The target is a MerR HTH family regulatory protein from Gemmiger formicilis.

Target sequence: MPEDMKKLFQITEAARACSLSRSTLLRLEEKGLLTPAYTAPDSGRRYYDNHNVARIIQIEKLKAMGLC

Starting binder sequence: SNPMFMENLDIHEKYLREALKDPGAFARYIRDLKAFRKKHEKDKSKAAKVLVPLAEQALAELDAAGGDLAEMRKIGQEYVNVMKALRLLAREAQ

Here is the predicted structure of the unmutated complex.
């Protein structure tokens, strides 16, 4: 069984944790560059897991360093 | 684009192209990431300070995958996606 301690974050929580806007996260999803762990079928509400947040943090760190 | 950034991205993209049709693709992916790290480990540029740790993180995740080919291909795809996301965000900021 997987551990029951898996934490899910709504889009606002994920955006705040990573210093990226909600619209940025939705744009990355639209381009196929980030897939939320779960999208509720009745509301379309996105939920992000710790793996998603780790990828978002990597993107933010790279962006903050001004590589491009 | 920054040449070091493109060098790193090319490593991940090459793996994705080869992974489904060449059993040696994974070993070459690991070799290429290790070579990238070694080649740039003393480079003090902003690019190296970001890209060398990114390669180290990729190597750690691939090691943790324990030879699971589906998981390793997923990791490669995620790293391509991270780097493409950076390119997208950098273009929009200009």
């Amino acid at each position: 069984m997987p551990e029951d301690m898996k934490k899910l974050f709504q889009i606002t929580e994920a955006a705040r944790a990573c210093s990226l806007s909600r619209s940025t996260l939705l744009r990355l999803e639209e381009k196929g560059l980030l897939t939320p762990a779960y999208t509720a079928p009745d509301s379309g509400r996105r939920y992000y897991d710790n793996h998603n947040v780790a990828r978002i943090i990597q993107i933010e760190k790279l962006k903050a360093m001004g590589l491009c | 684009s920054n040449p070091m950034f493109m060098e790193n991205l090319d490593i991940h993209e090459k793996y994705l192209r080869e992974a489904l049709k060449d059993p040696g693709a994974f070993a070459r992916y690991i070799r290429d990431l290790k070579a990238f790290r070694k080649k740039h480990e003393k480079d003090k540029s902003k690019a190296a300070k970001v890209l060398v740790p990114l390669a180290e993180q990729a190597l750690a995740e691939l090691d943790a995958a324990g030879g699971d080919l589906a998981e390793m291909r997923k990791i490669g795809q995620e790293y391509v996606n991270v780097m493409k996301a950076l390119r997208l965000l950098a273009r929009e900021a200009q």

All structures and binding effects described here were predicted by evaluating modelled interfaces, and none was measured.

The first candidate carried E61I and Q94W, and its predicted binding was greatly weakened relative to the starting design, the initial reference. The binder's Glu61, on helix 3, had formed a salt bridge with the target's Arg55, which isoleucine cannot do, while terminal Gln94 had no lasting contact. The candidate could not be placed reliably, so the lost charge pair was only the likelier cause.

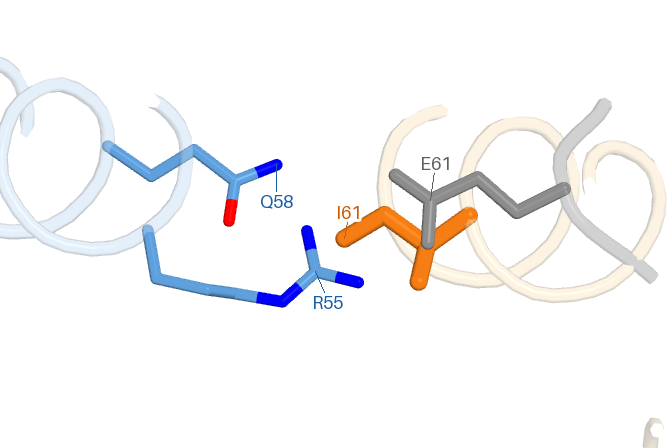
E61I overlaid on the reference pose, with the old side chain in gray, the new one in orange and the target's Arg55 and Gln58 in blue. The close-ups each come from a single predicted structure, whose polar contacts are dashed; the text goes by what most predictions agree on, which may be fewer bonds.

The V82H candidate was assessed next, and its computed binding was weaker than the reference's. Val82, on binder helix 4, had rested against the target's Arg55 and Ile59. No dependable pose emerged with histidine, whose larger, polar ring probably suited that space less well.

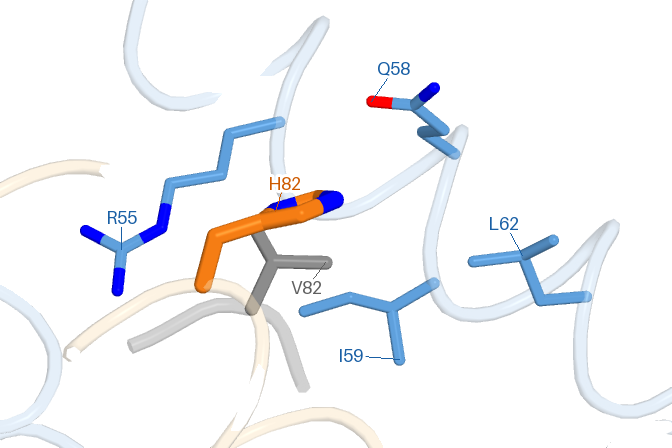
V82H beside the target's Arg55, Gln58, Ile59 and Leu62.

The candidate with L51W and Q94K was predicted to bind more strongly. Like the leucine before it, Trp51 on binder helix 3 lay against the target's Leu67, but with a broader nonpolar face. The binder's Val50 also reached Leu67 and its Leu86 reached Ile59, while its Ala85 and Leu89 lost the target's Leu33 and Thr24, respectively. Position 94 stayed clear of the interface, making tryptophan the more plausible contributor. Both mutations entered the reference.

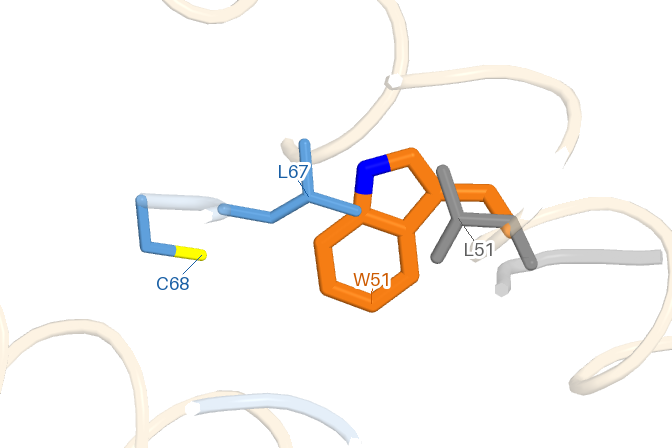
L51W beside the target's Leu67 and Cys68.

Set against this reference, Q57V with E61M bound far more weakly in the prediction. On binder helix 3, Gln57 had hydrogen-bonded to the target's Gln58, and Glu61 had paired with its Arg55. Neither nonpolar replacement could make those bonds, which may be why the modelling settled on no clear arrangement.

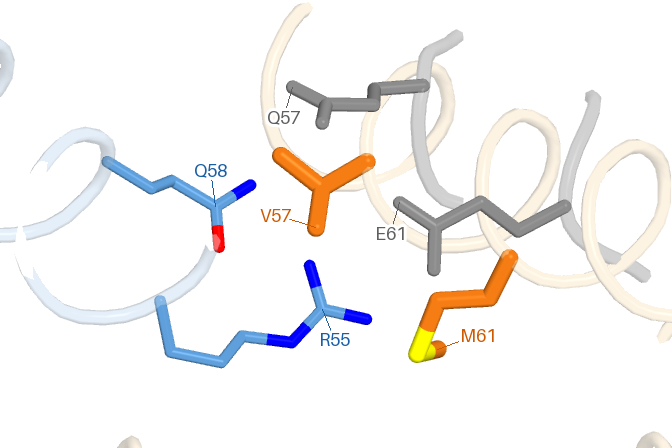
Q57V and E61M overlaid on the reference pose near the target's Arg55 and Gln58.

With K46Q and W51I in place, predicted binding was weaker than for the reference. Binder position 46 only grazed the target around Gly66 before and after. Ile51, however, lost tryptophan's contact with the target's Leu67, as did neighbouring Val50. The binder's Leu54 and Val82 also left the target's Gln58, although its Tyr79 gained a hydrogen bond to Arg55. The shorter, branched isoleucine seemed unable to reach as tryptophan had.

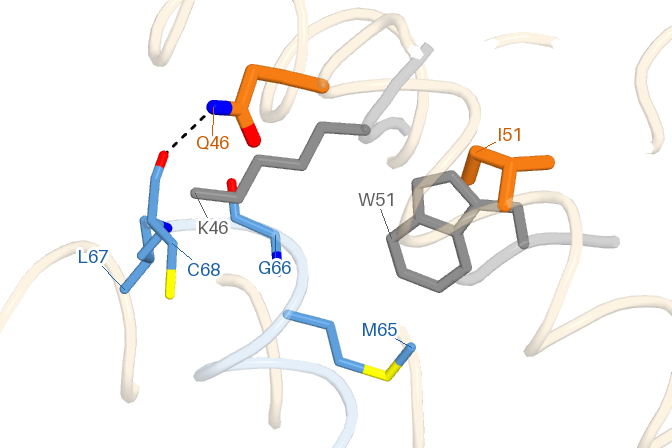
K46Q and W51I near the target's Met65, Gly66, Leu67 and Cys68.

For A85R with A90E, the prediction was greatly weakened binding. Both alanines sat on binder helix 4, Ala85 against the target's Leu28 and Ile59, and Ala90 against its Cys68. Long, charged side chains would be hard to accommodate on such close nonpolar surfaces, though the complex was too uncertain to show which mattered more.

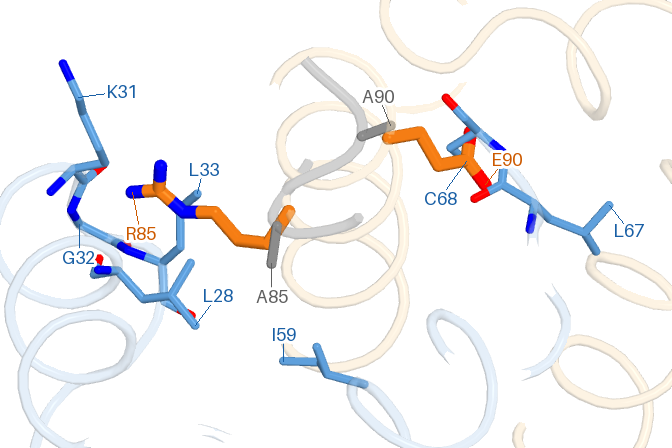
A85R and A90E overlaid on the reference pose, with target residues including Leu28, Ile59 and Cys68.

Next came E61R with L86K, whose computed binding was far weaker than the reference's. Arginine put a positive charge where the binder's Glu61 had paired with the target's Arg55. Lysine put another where Leu86, on helix 4, had met the target's Ile59, Leu62 and Lys63. Repulsion was plausible at either site, but there was no reliable pose to examine.

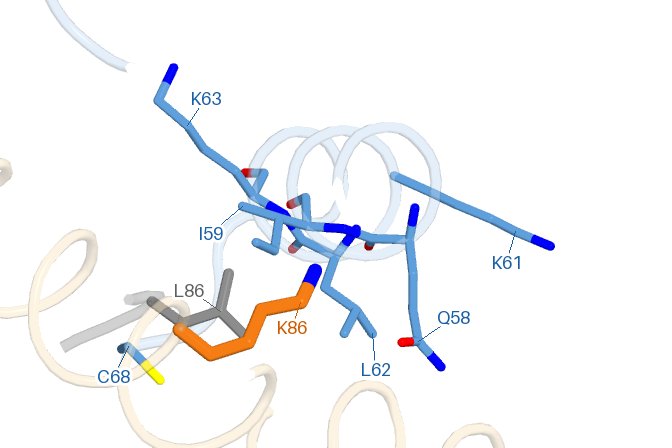
L86K overlaid on the reference pose, with target residues including Ile59, Leu62 and Lys63.

The candidate with H40Y and K94Q was expected to bind more strongly. Neither position 40, on binder helix 2, nor position 94 touched the target consistently before or after, so the contacts did not explain the gain. Both mutations were carried forward, leaving the reference with Tyr40, Trp51 and the original Gln94.

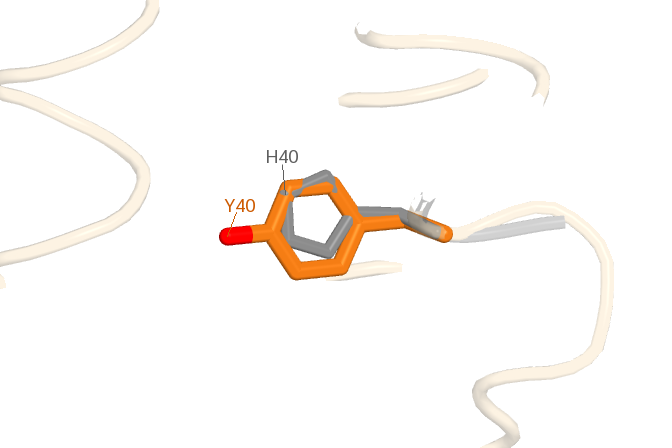
H40Y, with the previous binder overlaid on the new pose and no target residue near enough to draw.

Compared with that reference, K46Q with Y79F bound much more weakly in the model. Binder position 46 was off the interface either way. Tyr79, on helix 4, had lain against the target's Arg55 and Gln58 and hydrogen-bonded to both. Phenylalanine kept only the packing on Arg55, and an added contact between the binder's Glu78 and the target's His51 did not compensate. This pointed to the tyrosine hydroxyl as an important polar anchor.

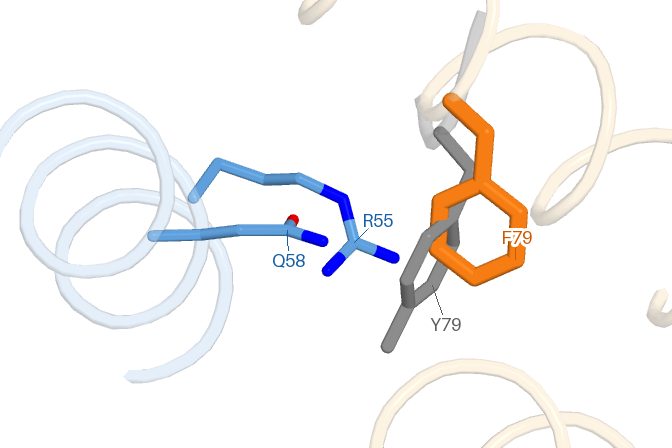
Y79F beside the target's Arg55 and Gln58.

With E78D and L89K in place, predicted binding fell far below the reference's. On binder helix 4, Glu78 had hydrogen-bonded to the target's His51 and formed a salt bridge with Arg55, while Leu89 had lain against the target's Thr24 and Lys63. Aspartate keeps the charge but may have been too short, and lysine would bring like charges together. Without a trustworthy pose, both explanations remained tentative.

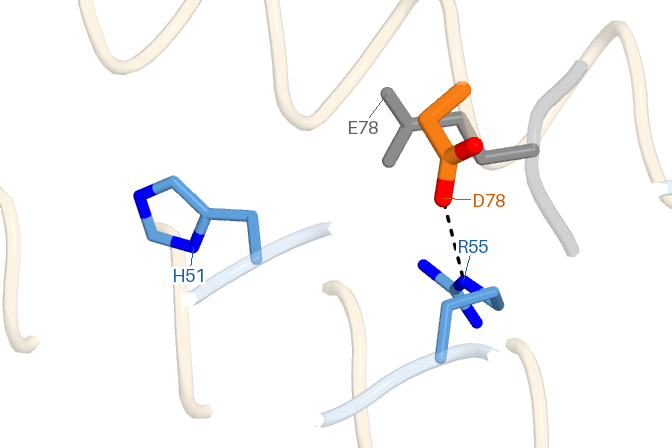
E78D beside the target's His51 and Arg55.

For F5V with Y79I, the predicted outcome was again greatly weakened binding. Position 5, on binder helix 1, had no persistent target contact in either design. Ile79 lost all of tyrosine's interactions with the target's Arg55 and Gln58, and the binder's Gln57 lost its hydrogen bond to Gln58. The binder's Val50 and Pro53 picked up the target's Gly66 and Leu62, respectively, apparently a poor exchange for that polar network.

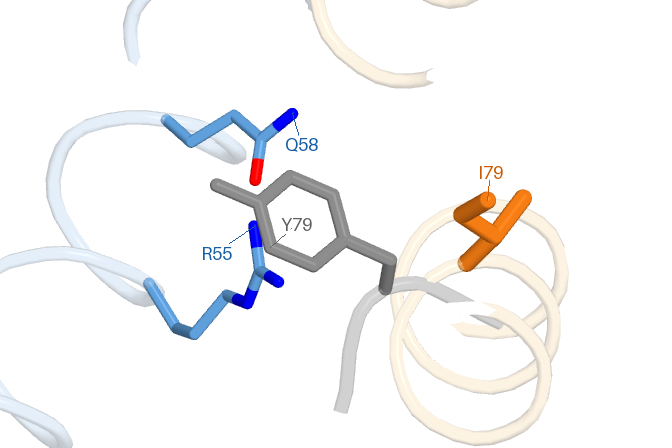
Y79I beside the target's Arg55 and Gln58.

The candidate combining A85R and L86Q had much weaker computed binding than the reference. The binder's Ala85 had nestled among the target's Leu28, Leu33 and Ile59, with Leu86 against the target's Leu62 and Lys63. No convincing complex formed. Arginine probably overfilled the alanine's hydrophobic niche, although the glutamine could have contributed too.

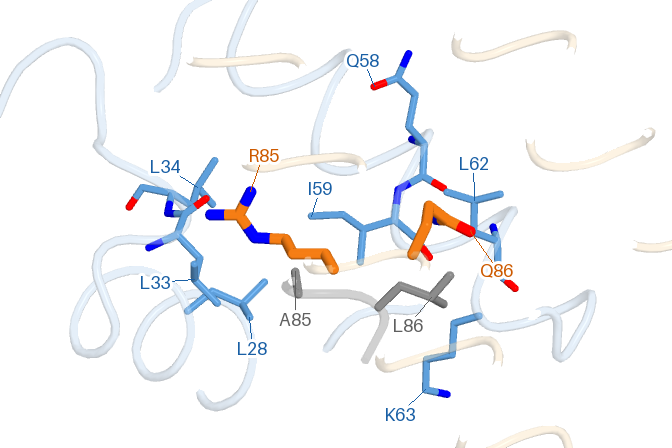
A85R and L86Q overlaid on the reference pose, with target residues including Leu28, Leu33, Ile59, Leu62 and Lys63.

The K84T and L89D candidate was predicted to bind far less strongly. On binder helix 4, Lys84 had leaned on the target's Leu33, and Leu89 on its Thr24 and Lys63. The new pose was uncertain. Charges of both signs at position 89 had now accompanied large losses, suggesting a need for nonpolar packing there, though neither was tested alone.

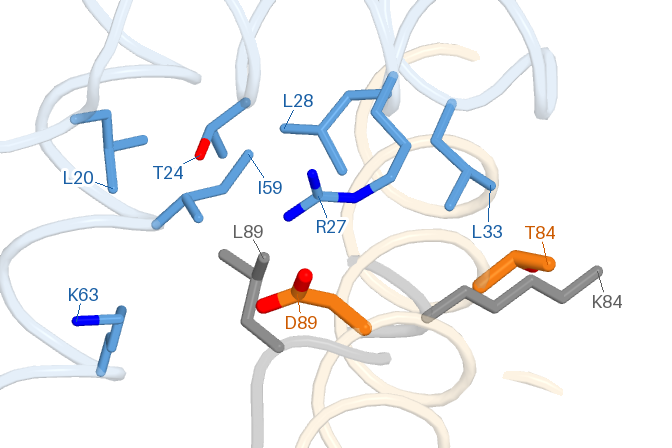
K84T and L89D overlaid on the reference pose, with target residues including Thr24, Leu33 and Lys63.

Against the same reference, L86G bound much more tightly in the prediction. The binder's Leu86 had pressed on the target's Leu62 and Lys63, whereas glycine only skimmed them and Ile59. Elsewhere, the binder's Trp51 gained the target's Met65, its Glu78 added packing on His51, and its Asn81 hydrogen-bonded to the backbone of Gly32, while its Lys84 left Leu33.

Glycine usually costs helix stability, but removing the side chain may have let helix 4 seat better. Crowding would also fit the losses seen with lysine and glutamine here. This candidate became the reference.

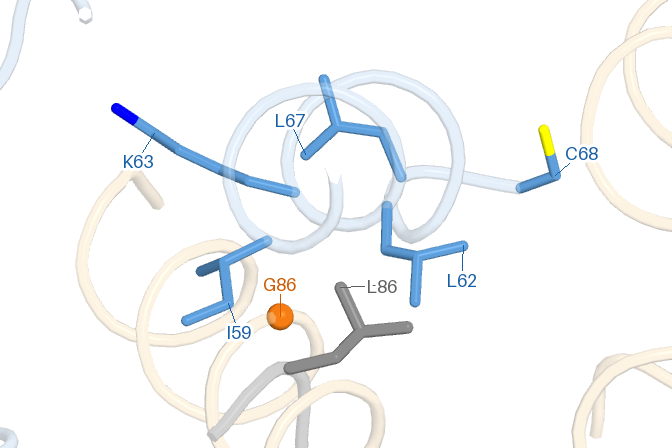
L86G near the target's Ile59, Leu62, Lys63, Leu67 and Cys68.

With L88Y in place, predicted binding was about the same as for the new reference. Leu88, on binder helix 4, had touched the target's Lys31. Tyrosine kept that contact, reached Leu28 and hydrogen-bonded to Arg27. The binder's Trp51 traded the target's Met65 for Leu67, with Val50 also reaching Leu67 and Lys46 reaching Met65. The added contacts brought no clear advantage, and Leu88 was retained.

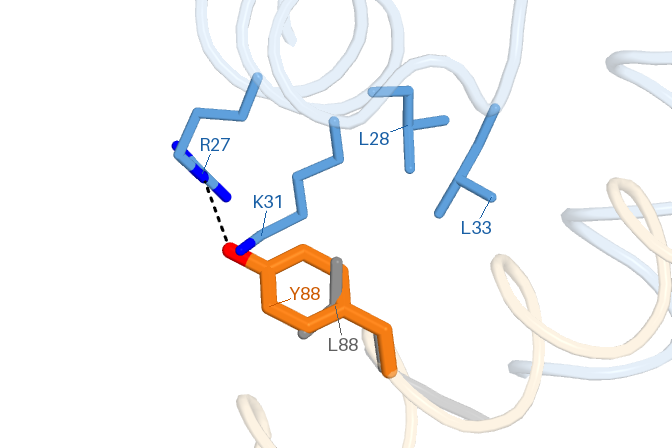
L88Y near the target's Arg27, Leu28, Lys31 and Leu33.

For S1W with E92G, predicted binding was greatly weakened. The binder's first residue stayed off the interface, but glycine at 92 removed the salt bridge from the end of helix 4 to the target's Arg27. Farther back, the binder's Glu78 lost its packing on the target's His51, and its Asn81 lost the bond to Gly32. Glu92 therefore seemed to help hold the whole helix in position.

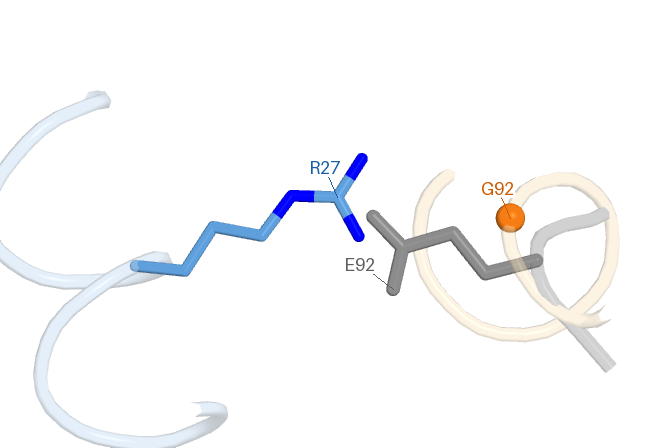
E92G beside the target's Arg27.

The candidate bearing N81V and A85I had far weaker computed binding than the reference. The binder's Asn81 had touched the target's Leu33 and hydrogen-bonded to the Gly32 backbone, a bond valine's side chain cannot make. Isoleucine matched the hydrophobic character of the target's Leu28, Leu33 and Ile59 but, like arginine, may have been too large for Ala85's niche. No reliable pose was available to separate these effects.

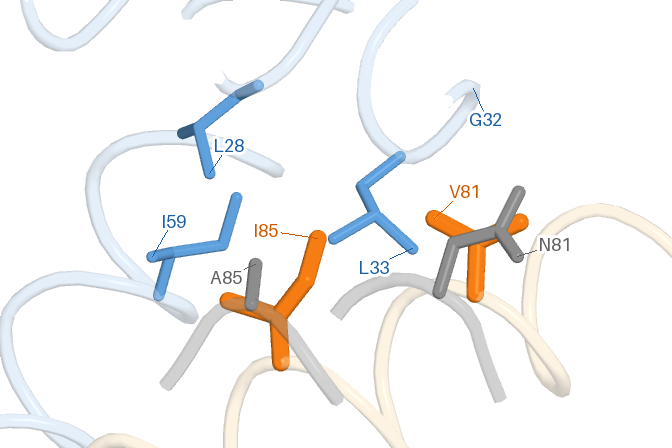
N81V and A85I overlaid on the reference pose near the target's Leu28, Gly32, Leu33 and Ile59.

The L54S and Y79F candidate was expected to bind much less strongly. Leu54, on binder helix 3, had covered the target's Gln58, whereas serine only brushed Leu62. Phe79 again lacked the hydrogen bonds to the target's Arg55 and Gln58, and the binder's Trp51 lost Leu62. New contacts from the binder's Lys46, Val50 and Lys84 did not offset what looked like a loosening around Gln58.

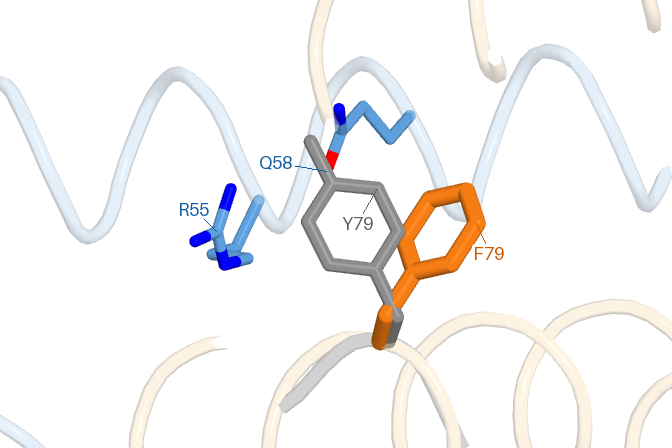
Y79F next to the target's Arg55 and Gln58.

The best design overall was the L86G candidate, which differed from the start by H40Y, L51W and L86G. It was predicted to bind far better than the starting design, with a confidently modelled interface.

Final binder sequence: SNPMFMENLDIHEKYLREALKDPGAFARYIRDLKAFRKKYEKDKSKAAKVWVPLAEQALAELDAAGGDLAEMRKIGQEYVNVMKAGRLLAREAQ

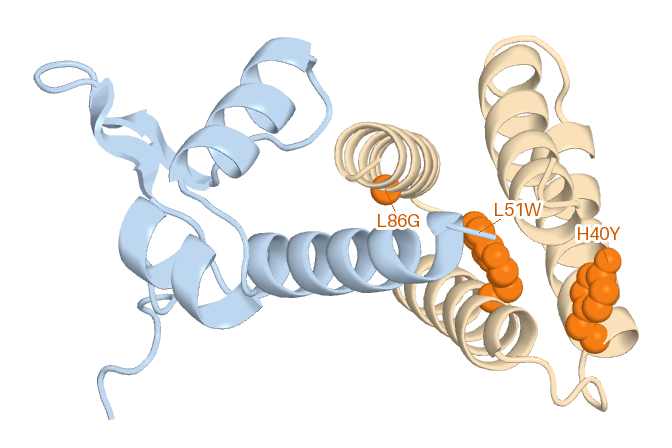
The final complex, with the target in pale blue, the binder in pale orange and the side chains that differ from the start as orange spheres.

Taken together, the predictions favored a binder whose helices 3 and 4 surrounded the target's Arg55 and Gln58 with polar partners. Binder Glu61 and Glu78 paired with Arg55, Glu78 also bonded to His51, Tyr79 bonded to both Arg55 and Gln58, and Gln57 bonded to Gln58. Farther along, binder Asn81 engaged the target's Gly32 backbone and Glu92 its Arg27.

For packing, the predictions favored a large aromatic at binder position 51, near the target's Leu62 and Met65, with leucine at 54 and 89, compact valine at 82, alanine at 85 and 90, and glycine at 86. Position 88 accepted leucine or tyrosine. They disfavored removing or shortening the acidic side chains, dropping the Tyr79 hydroxyl, and adding bulk or charge to the close-fitting face of helix 4. Most of those preferences rested on paired mutations, and only those at 82, 86 and 88 were tested singly.